Interviewer: The target is an SHSP domain-containing protein from Actinomycetota: MMADGFNPQEMIDRFRERAEAVKKRNLPAVGGEERRLFIEQAERDFMDFSIISDASATLENGILTLSIDLRPPDSQSGEQG

The starting nanobody, numbered sequentially like the target, is: QVQLQESGGGLVQAGGSLRLSCAASGHTRYLGITGWFRQAPGKEREFVGAINLDDGSTSYADSVKDRFTISRDNAKNTVYLEMNNLKPEDTAVYYCAAAYILGWDVTGDDLYVYWGQGTQVTVSS

The predicted pose of the binder on its target:
Amino acid sequence: MMADGFNPQEMIDRFRERAEAVKKRNLPAVGGEERRLFIEQAERDFMDFSIISDASATLENGILTLSIDLRPPDSQSGEQG
Amino acid sequence: QVQLQESGGGLVQAGGSLRLSCAASGHTRYLGITGWFRQAPGKEREFVGAINLDDGSTSYADSVKDRFTISRDNAKNTVYLEMNNLKPEDTAVYYCAAAYILGWDVTGDDLYVYWGQGTQVTVSS
């Protein structure tokens, strides 16, 4: 009720779109510090957007819960996280 | 967030072979690329090769092409650098490095976020 009009999956999908868009950014025609800062920001953005984009979301009684499993994948037995 | 550890360095005679390992731990899920760099005494760190972690494709510096091979074992989160026909000029500290993004110039060390501590490779003549 309090969160009506807010769809958690739509938000998560937008983070996936943002992550993909980071990959398509052009490096600016600058060098040195400006180039380095642009690259650092792109890497941070990609990681943050990707992590959120993999969230499982629940919305119950106006409380949004995002769960993101950051454990290393276990491929020894073919199990998936 | 991601820790990288190289291993497998050592002393080898010219013409010999050596395989380096780069073990990744932590949150490795979103890594897009692993690269190898090396730094000889008194020289700038230089690109050796890289592997795209999405499709497994590889690229190499001209100086090592046809002698070095990069491969991976996804089960162990490990990337390998197999070095064959080693020459004294291959003597260097070898670093593995990783980043989340690929699609820019993979040879630039400023594009890699995570770095190992390095492993020494010495090729005697």
């Amino acid at each position: 009720m309090m969160a009506d009009g807010f769809n958690p999956q739509e938000m998560i999908d937008r983070f996936r779109e943002r992550a993909e868009a980071v990959k398509k950014r052009n490096l600016p025609a600058v060098g040195g510090e400006e180039r380095r800062l642009f690259i650092e920001q792109a890497e941070r953005d990609f990681m943050d957007f990707s992590i959120i984009s993999d969230a499982s979301a629940t919305l119950e009684n106006g409380i949004l819960t995002l769960s993101i499993d950051l454990r290393p994948p276990d491929s020894q037995s073919g199990e998936q996280g | 967030q991601v820790q990288l550890q190289e291993s497998g360095g050592g002393l080898v005679q010219a013409g010999g072979s050596l395989r380096l390992s780069c073990a990744a731990s932590g949150h490795t899920r979103y890594l897009g690329i692993t690269g190898w760099f090396r730094q000889a005494p008194g020289k700038e760190r230089e690109f050796v090769g890289a592997i795209n972690l999405d499709d497994g494709s590889t690229s190499y510096a001209d100086s090592v092409k046809d002698r070095f091979t990069i491969s991976r074992d996804n089960a162990k989160n490990t990337v390998y650098l197999e070095m064959n026909n080693l020459k004294p000029e291959d003597t260097a500290v070898y670093y593995c490095a990783a980043a989340y993004i690929l699609g820019w110039d993979v040879t630039g060390d400023d594009l890699y976020v995570y770095w190992g501590q390095g492993t020494q490779v010495t090729v005697s003549s």

Designer: All structures and outcomes here come from computational prediction, not measurement.

Interviewer: The first candidate is I101V in the binder's CDR3. I101 touches target A42, E43 and F46, with a backbone hydrogen bond to E43. How does it compare with the start, our reference?

Designer: It is predicted to bind about as well, so the reference stays. The pose shifts, and valine trades target A42 for V22 while keeping the other contacts.

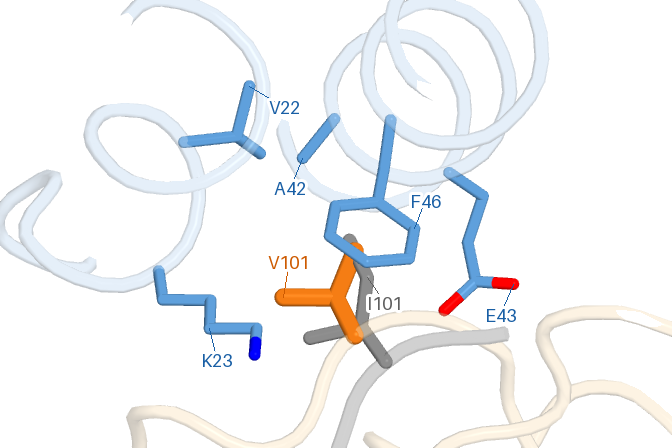
I101V, with the old side chain gray, the new one orange, and target V22, K23, A42, E43 and F46 blue. Here and below, any dashes link polar atoms that lie close in one sampled model; the text counts only contacts that most of the models share.

Interviewer: Binder L102 has no steady contact. Does L102D give the target a stronger partner?

Designer: Yes, a stronger one is predicted, and it becomes the reference. Aspartate forms a salt bridge with target K23, and binder I101 reaches target V22. Pairing opposite charges probably puts an idle position to use.

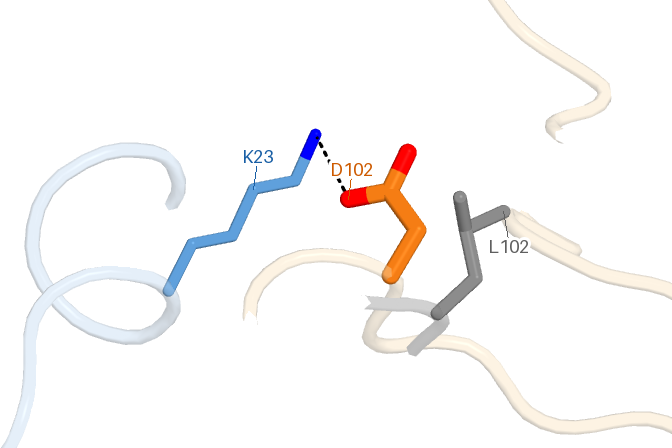
L102D beside target K23.

Interviewer: Binder Y100 lies against target E43, F46 and M47, its backbone bonded to E43. Is Y100N expected to enhance or reduce affinity?

Designer: It is expected to enhance it, and is carried forward. Asparagine keeps the backbone bond and adds a side-chain hydrogen bond to E43, the likely benefit. Nearby contacts rearrange, with binder Y30 now meeting target M47 and binder I101 leaving target V22.

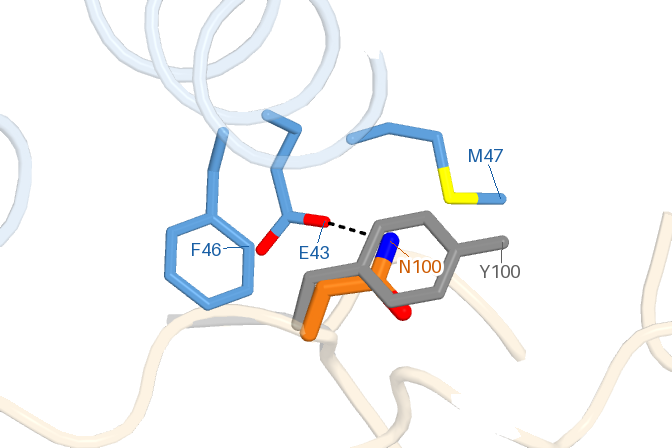
Y100N with target E43, F46 and M47.

Interviewer: Next come I101V, W104F and G108L together. I101 touches target K23, A42, E43 and F46. W104 touches target L27, F38 and A42 and hydrogen-bonds to the backbone of K23 and R25, while G108 has no steady partner. Weaker or stronger?

Designer: Stronger, the prediction says, and all three enter the reference. V101 exchanges target A42 for V22. F104 loses the hydrogen bonds but rests against target R25, L27, F38 and A42, and L108 grazes target L27 and R35. The nonpolar fit may improve, but no single substitution can take the credit.

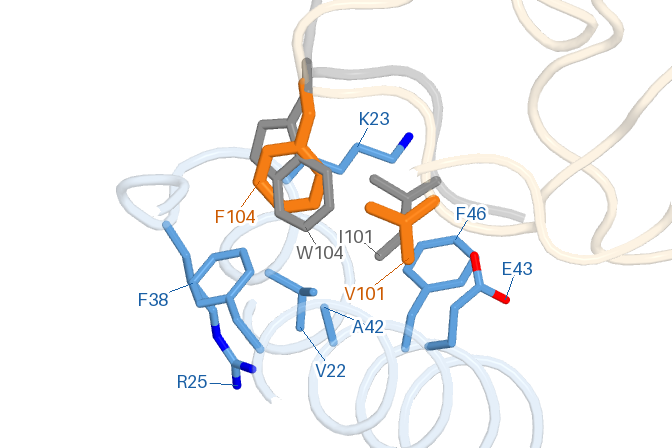
W104F and I101V with target V22, K23, R25, F38, A42, E43 and F46.

Interviewer: Binder D54, in CDR2, forms a salt bridge with target K23. What is the impact of D54N?

Designer: Negligible in the prediction, so the reference stands. Asparagine only brushes K23. The bridge may be dispensable because binder D102 already pairs with that lysine.

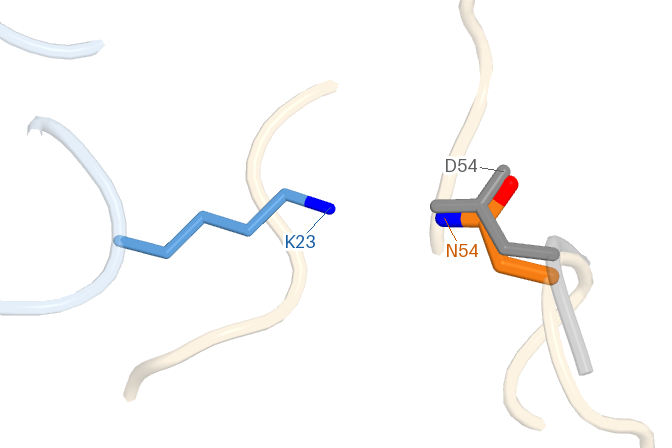
Binder D54N near target K23.

Interviewer: Binder G103, in CDR3, just skims target K23. In what direction, if any, would G103T move binding?

Designer: Downward, as computed. Threonine contacts K23 and hydrogen-bonds to its backbone, but binder V101 loses target V22 and K23. A side chain here may disturb its neighbour's seating.

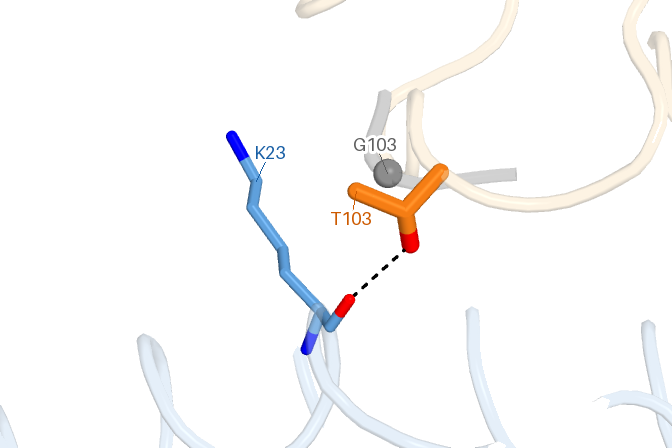
G103T beside target K23.

Interviewer: In CDR3, L108 grazes target L27 and R35, and D110 forms a salt bridge with R35. How does L108H with D110E compare with the reference?

Designer: It is predicted to bind more weakly. Glutamate keeps the bridge and lies along R35, but histidine finds no steady contact, and binder F104 loses target L27. Poorer packing around L27 could explain it, though either substitution may be responsible.

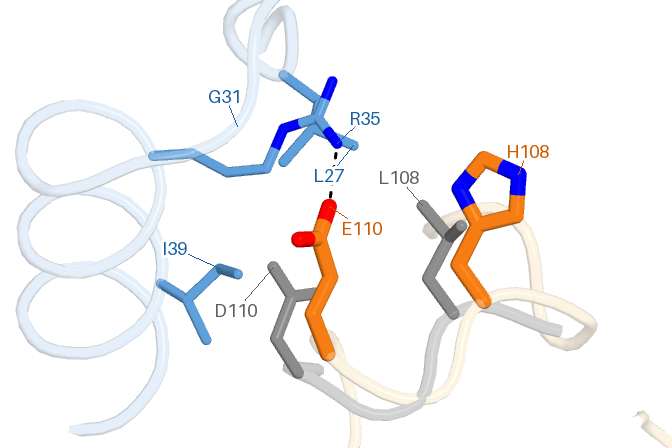
D110E and L108H with target L27, G31, R35 and I39.

Interviewer: Binder D54 pairs with target K23, G103 skims it, and T107 has no stable contact. Do D54K, G103T and T107S make a stronger partner?

Designer: No, a weaker one is predicted. K54 and S107 make no lasting contact, while T103 bonds to the K23 backbone and binder V101 again loses target V22. G103T is the likely cause, since it also hurts alone.

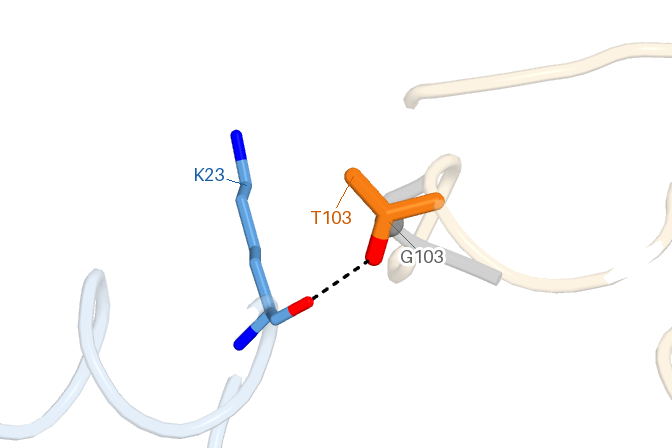
G103T in the combined candidate, with target K23.

Interviewer: And D54K alone, replacing that binder aspartate paired with target K23: enhancing or reducing?

Designer: It is expected to be neither, and is not kept. The bridge goes, as does the contact between binder L111 and target I39. That tolerance supports suspecting G103T in the previous candidate.

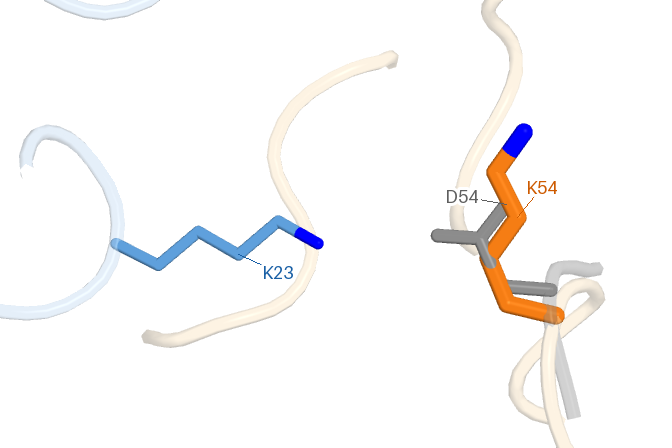
Binder D54K with target K23.

Interviewer: Binder L111, in CDR3, rests on target I39. Would L111M bind more weakly or more strongly?

Designer: Roughly equally, by prediction, so leucine stays. Methionine reaches target L27, R35 and I39, while binder F104 swaps L27 for I39. The packing seems redistributed rather than improved.

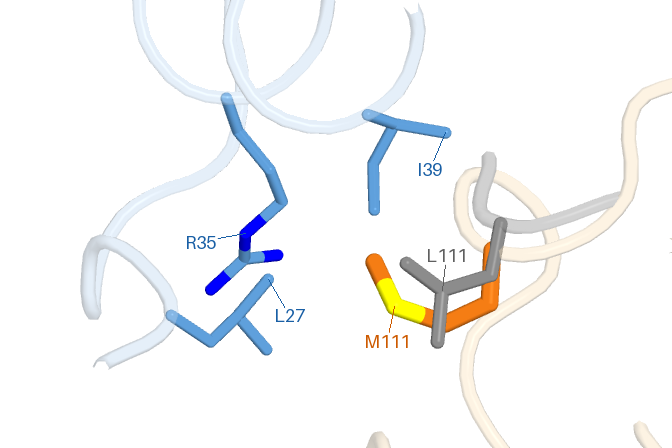
L111M with target L27, R35 and I39.

Interviewer: Back at the binder glycine that skims target K23, how would you describe the impact of G103S?

Designer: Negative, in the prediction. Serine bonds to the K23 backbone as threonine does, and binder V101 again loses target V22 and K23. Even a small side chain appears to cost more than the bond returns.

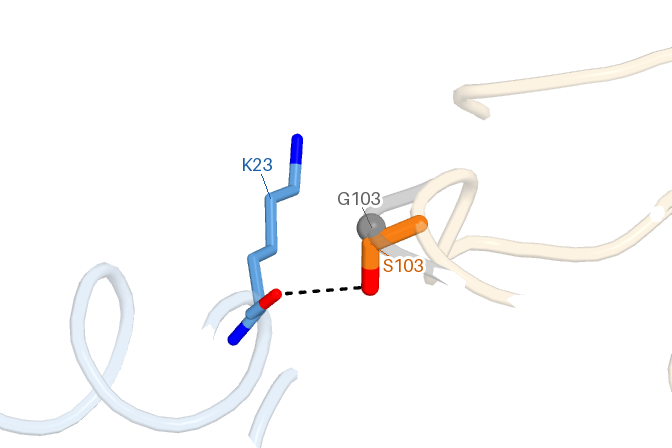
G103S beside target K23.

Interviewer: Binder A99 and G103 lightly touch target E43 and K23, respectively. Which way would A99S with G103V move binding?

Designer: Sharply downward, as modelled. Serine hydrogen-bonds to E43, but valine has no steady contact, and binder Y30, N100 and V101 lose packing against target D54, M47 and V22, respectively. The loop may need glycine's small size or flexibility, although A99S could contribute.

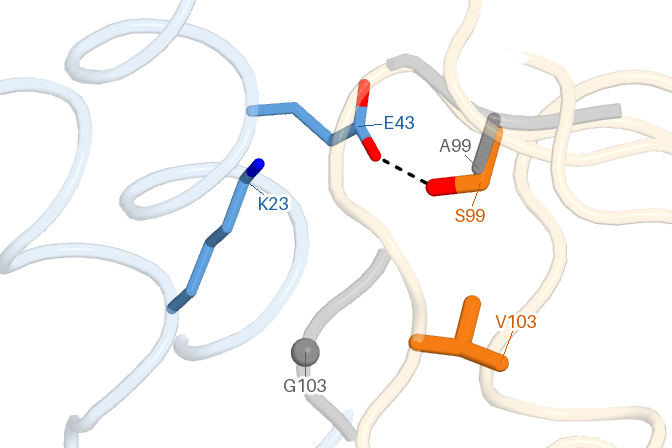
A99S and G103V with target K23 and E43.

Interviewer: Binder Y30, in CDR1, lies against target M47, S50, I51 and D54, and hydrogen-bonds to that aspartate. How does Y30F compare with the reference?

Designer: Its predicted binding is weaker. Phenylalanine touches the same residues but lacks the hydroxyl, which suggests that the bond to target D54 matters.

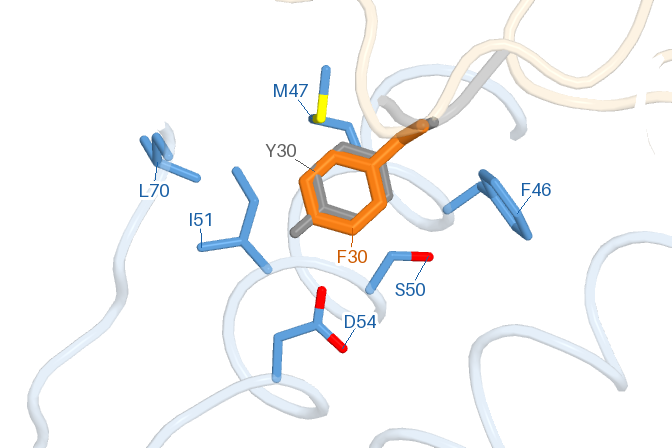
Y30F with target M47, S50, I51 and D54 among the residues drawn.

Interviewer: Binder V101 sits among target V22, K23, E43 and F46. Does V101L offer a stronger partner?

Designer: No, a far weaker one is predicted. Leucine keeps those contacts and the backbone bond to E43, and adds target A42. The contacts don't explain the drop, though a larger side chain may strain the fit.

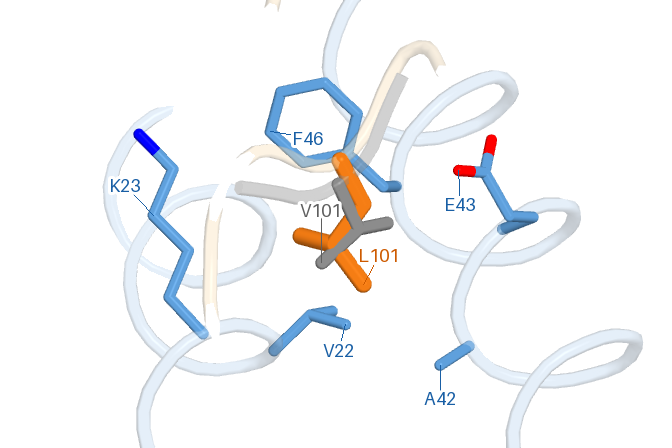
V101L with target V22, K23, A42, E43 and F46.

Interviewer: Is D54P, at the binder's CDR2 salt bridge to target K23, expected to enhance or reduce affinity?

Designer: Neither is expected, and the reference holds. Proline makes no steady contact, again suggesting that this position contributes little.

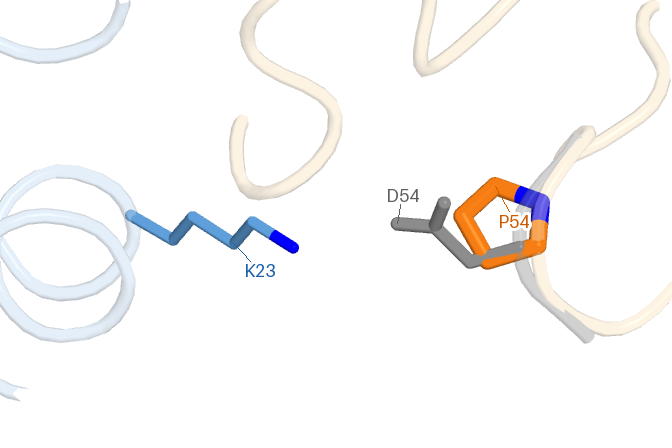
Binder D54P with target K23.

Interviewer: V101I restores the binder's original residue where valine meets target V22, K23, E43 and F46. Weaker or stronger?

Designer: Weaker, according to the prediction. Isoleucine gains target A42 but loses V22, and binder D102 no longer nestles against K23. The two residues tie in the starting design, so the preference for valine probably depends on the surrounding substitutions.

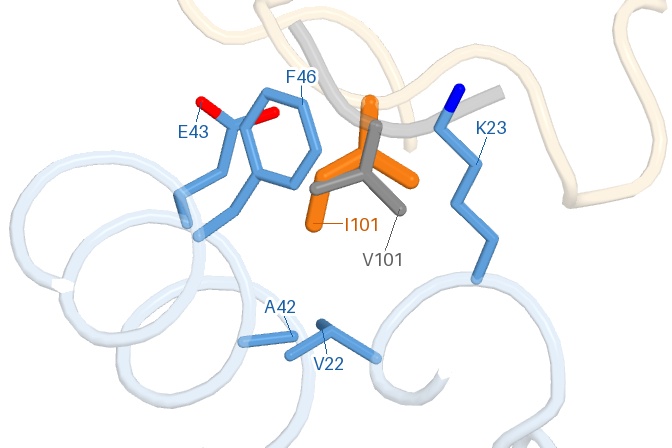
V101I with target V22, K23, A42, E43 and F46.

Interviewer: Now Y30R, N100K and L108W together. Y30 and N100 hydrogen-bond to target D54 and E43, respectively, and both touch M47, while L108 grazes target L27 and R35. What is the impact?

Designer: Strongly negative, as computed. The binder cannot be placed reliably, so there are no new contacts to interpret. Disrupting those hydrogen bonds is a plausible cause, but the substitutions cannot be separated.

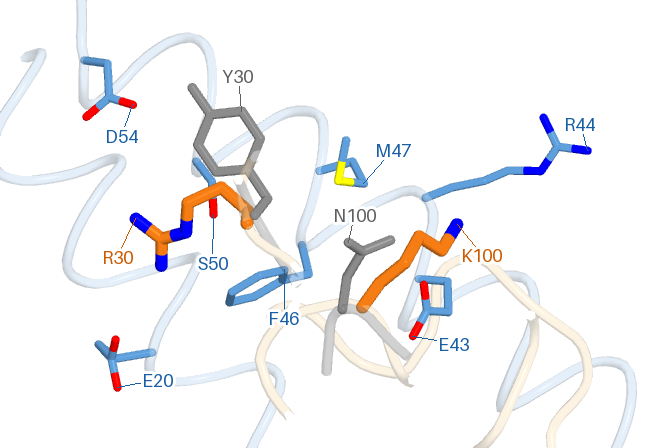
Y30R and N100K laid onto the reference pose, with target E43, F46, M47, S50 and D54 among those drawn.

Interviewer: Binder D54 pairs with target K23, and binder L111 rests on target I39. Where would D54K with L111V move binding?

Designer: Upward, by prediction, making this the reference. K54 has no steady contact and V111 only brushes target L27 and I39, but binder F104 and D110 gain packing against target I39 and R35, respectively. Since D54K alone is neutral, L111V probably helps, alone or jointly, perhaps by giving its neighbours room.

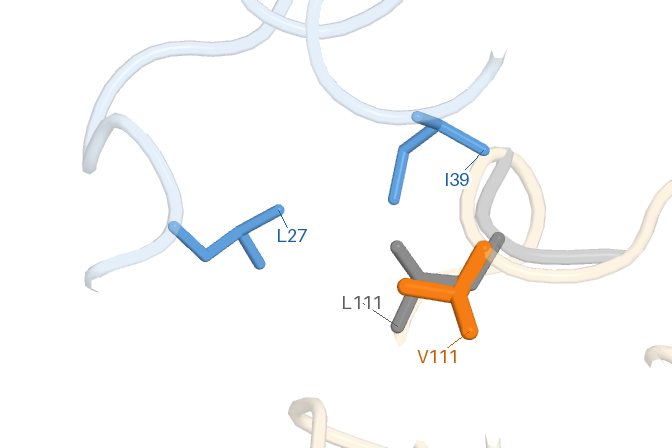
L111V with target L27 and I39.

Interviewer: Binder N100 bonds to target E43 and touches F46 and M47, while binder L108 grazes target L27 and R35. How does N100Y with L108A compare?

Designer: It is predicted to bind more weakly than the reference. Tyrosine loses the side-chain bond to E43, and alanine brushes only R35. Binder V101 gains target A42, while binder F104 loses target I39. This fits the earlier advantage of asparagine, though L108A may share the blame.

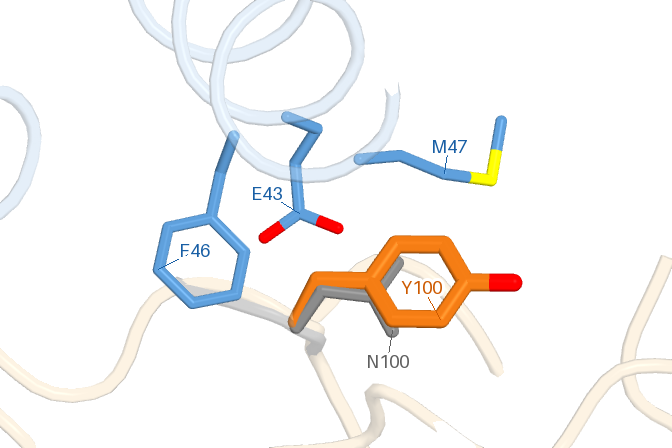
N100Y with target E43, F46 and M47.

Interviewer: Which design is best overall?

Designer: The one carrying D54K, Y100N, I101V, L102D, W104F, G108L and L111V. Its modelled interface is confident, and it is predicted to bind far better than the start: QVQLQESGGGLVQAGGSLRLSCAASGHTRYLGITGWFRQAPGKEREFVGAINLKDGSTSYADSVKDRFTISRDNAKNTVYLEMNNLKPEDTAVYYCAAANVDGFDVTLDDVYVYWGQGTQVTVSS

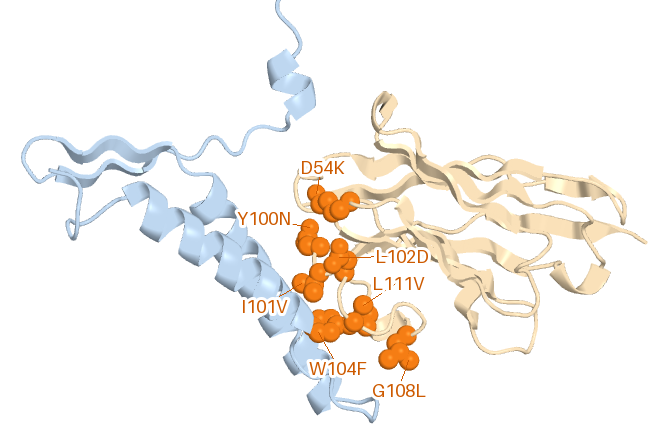
The final complex, with the target pale blue, the binder pale orange and side chains that differ from the start as orange spheres.

Interviewer: What does this target want from a binder?

Designer: The predictions favor a CDR3 fitted closely to the helical surface around target E43 and F46. That means asparagine at binder position 100 to hydrogen-bond with E43, a compact valine at 101, and glycine at 103. Acidic residues at 102 and 110 pair with target K23 and R35, and phenylalanine at 104 covers target L27, F38, I39 and A42, apparently helped by a small nonpolar residue at 111. In CDR1, R29 and the Y30 hydroxyl engage target D54. Binder position 54 tolerates varied chemistry.

They disfavor adding a side chain at binder position 103, enlarging 101, removing the hydroxyl at 30, or putting tyrosine at 100. An extra contact seems worth little if it unsettles the packing beside it.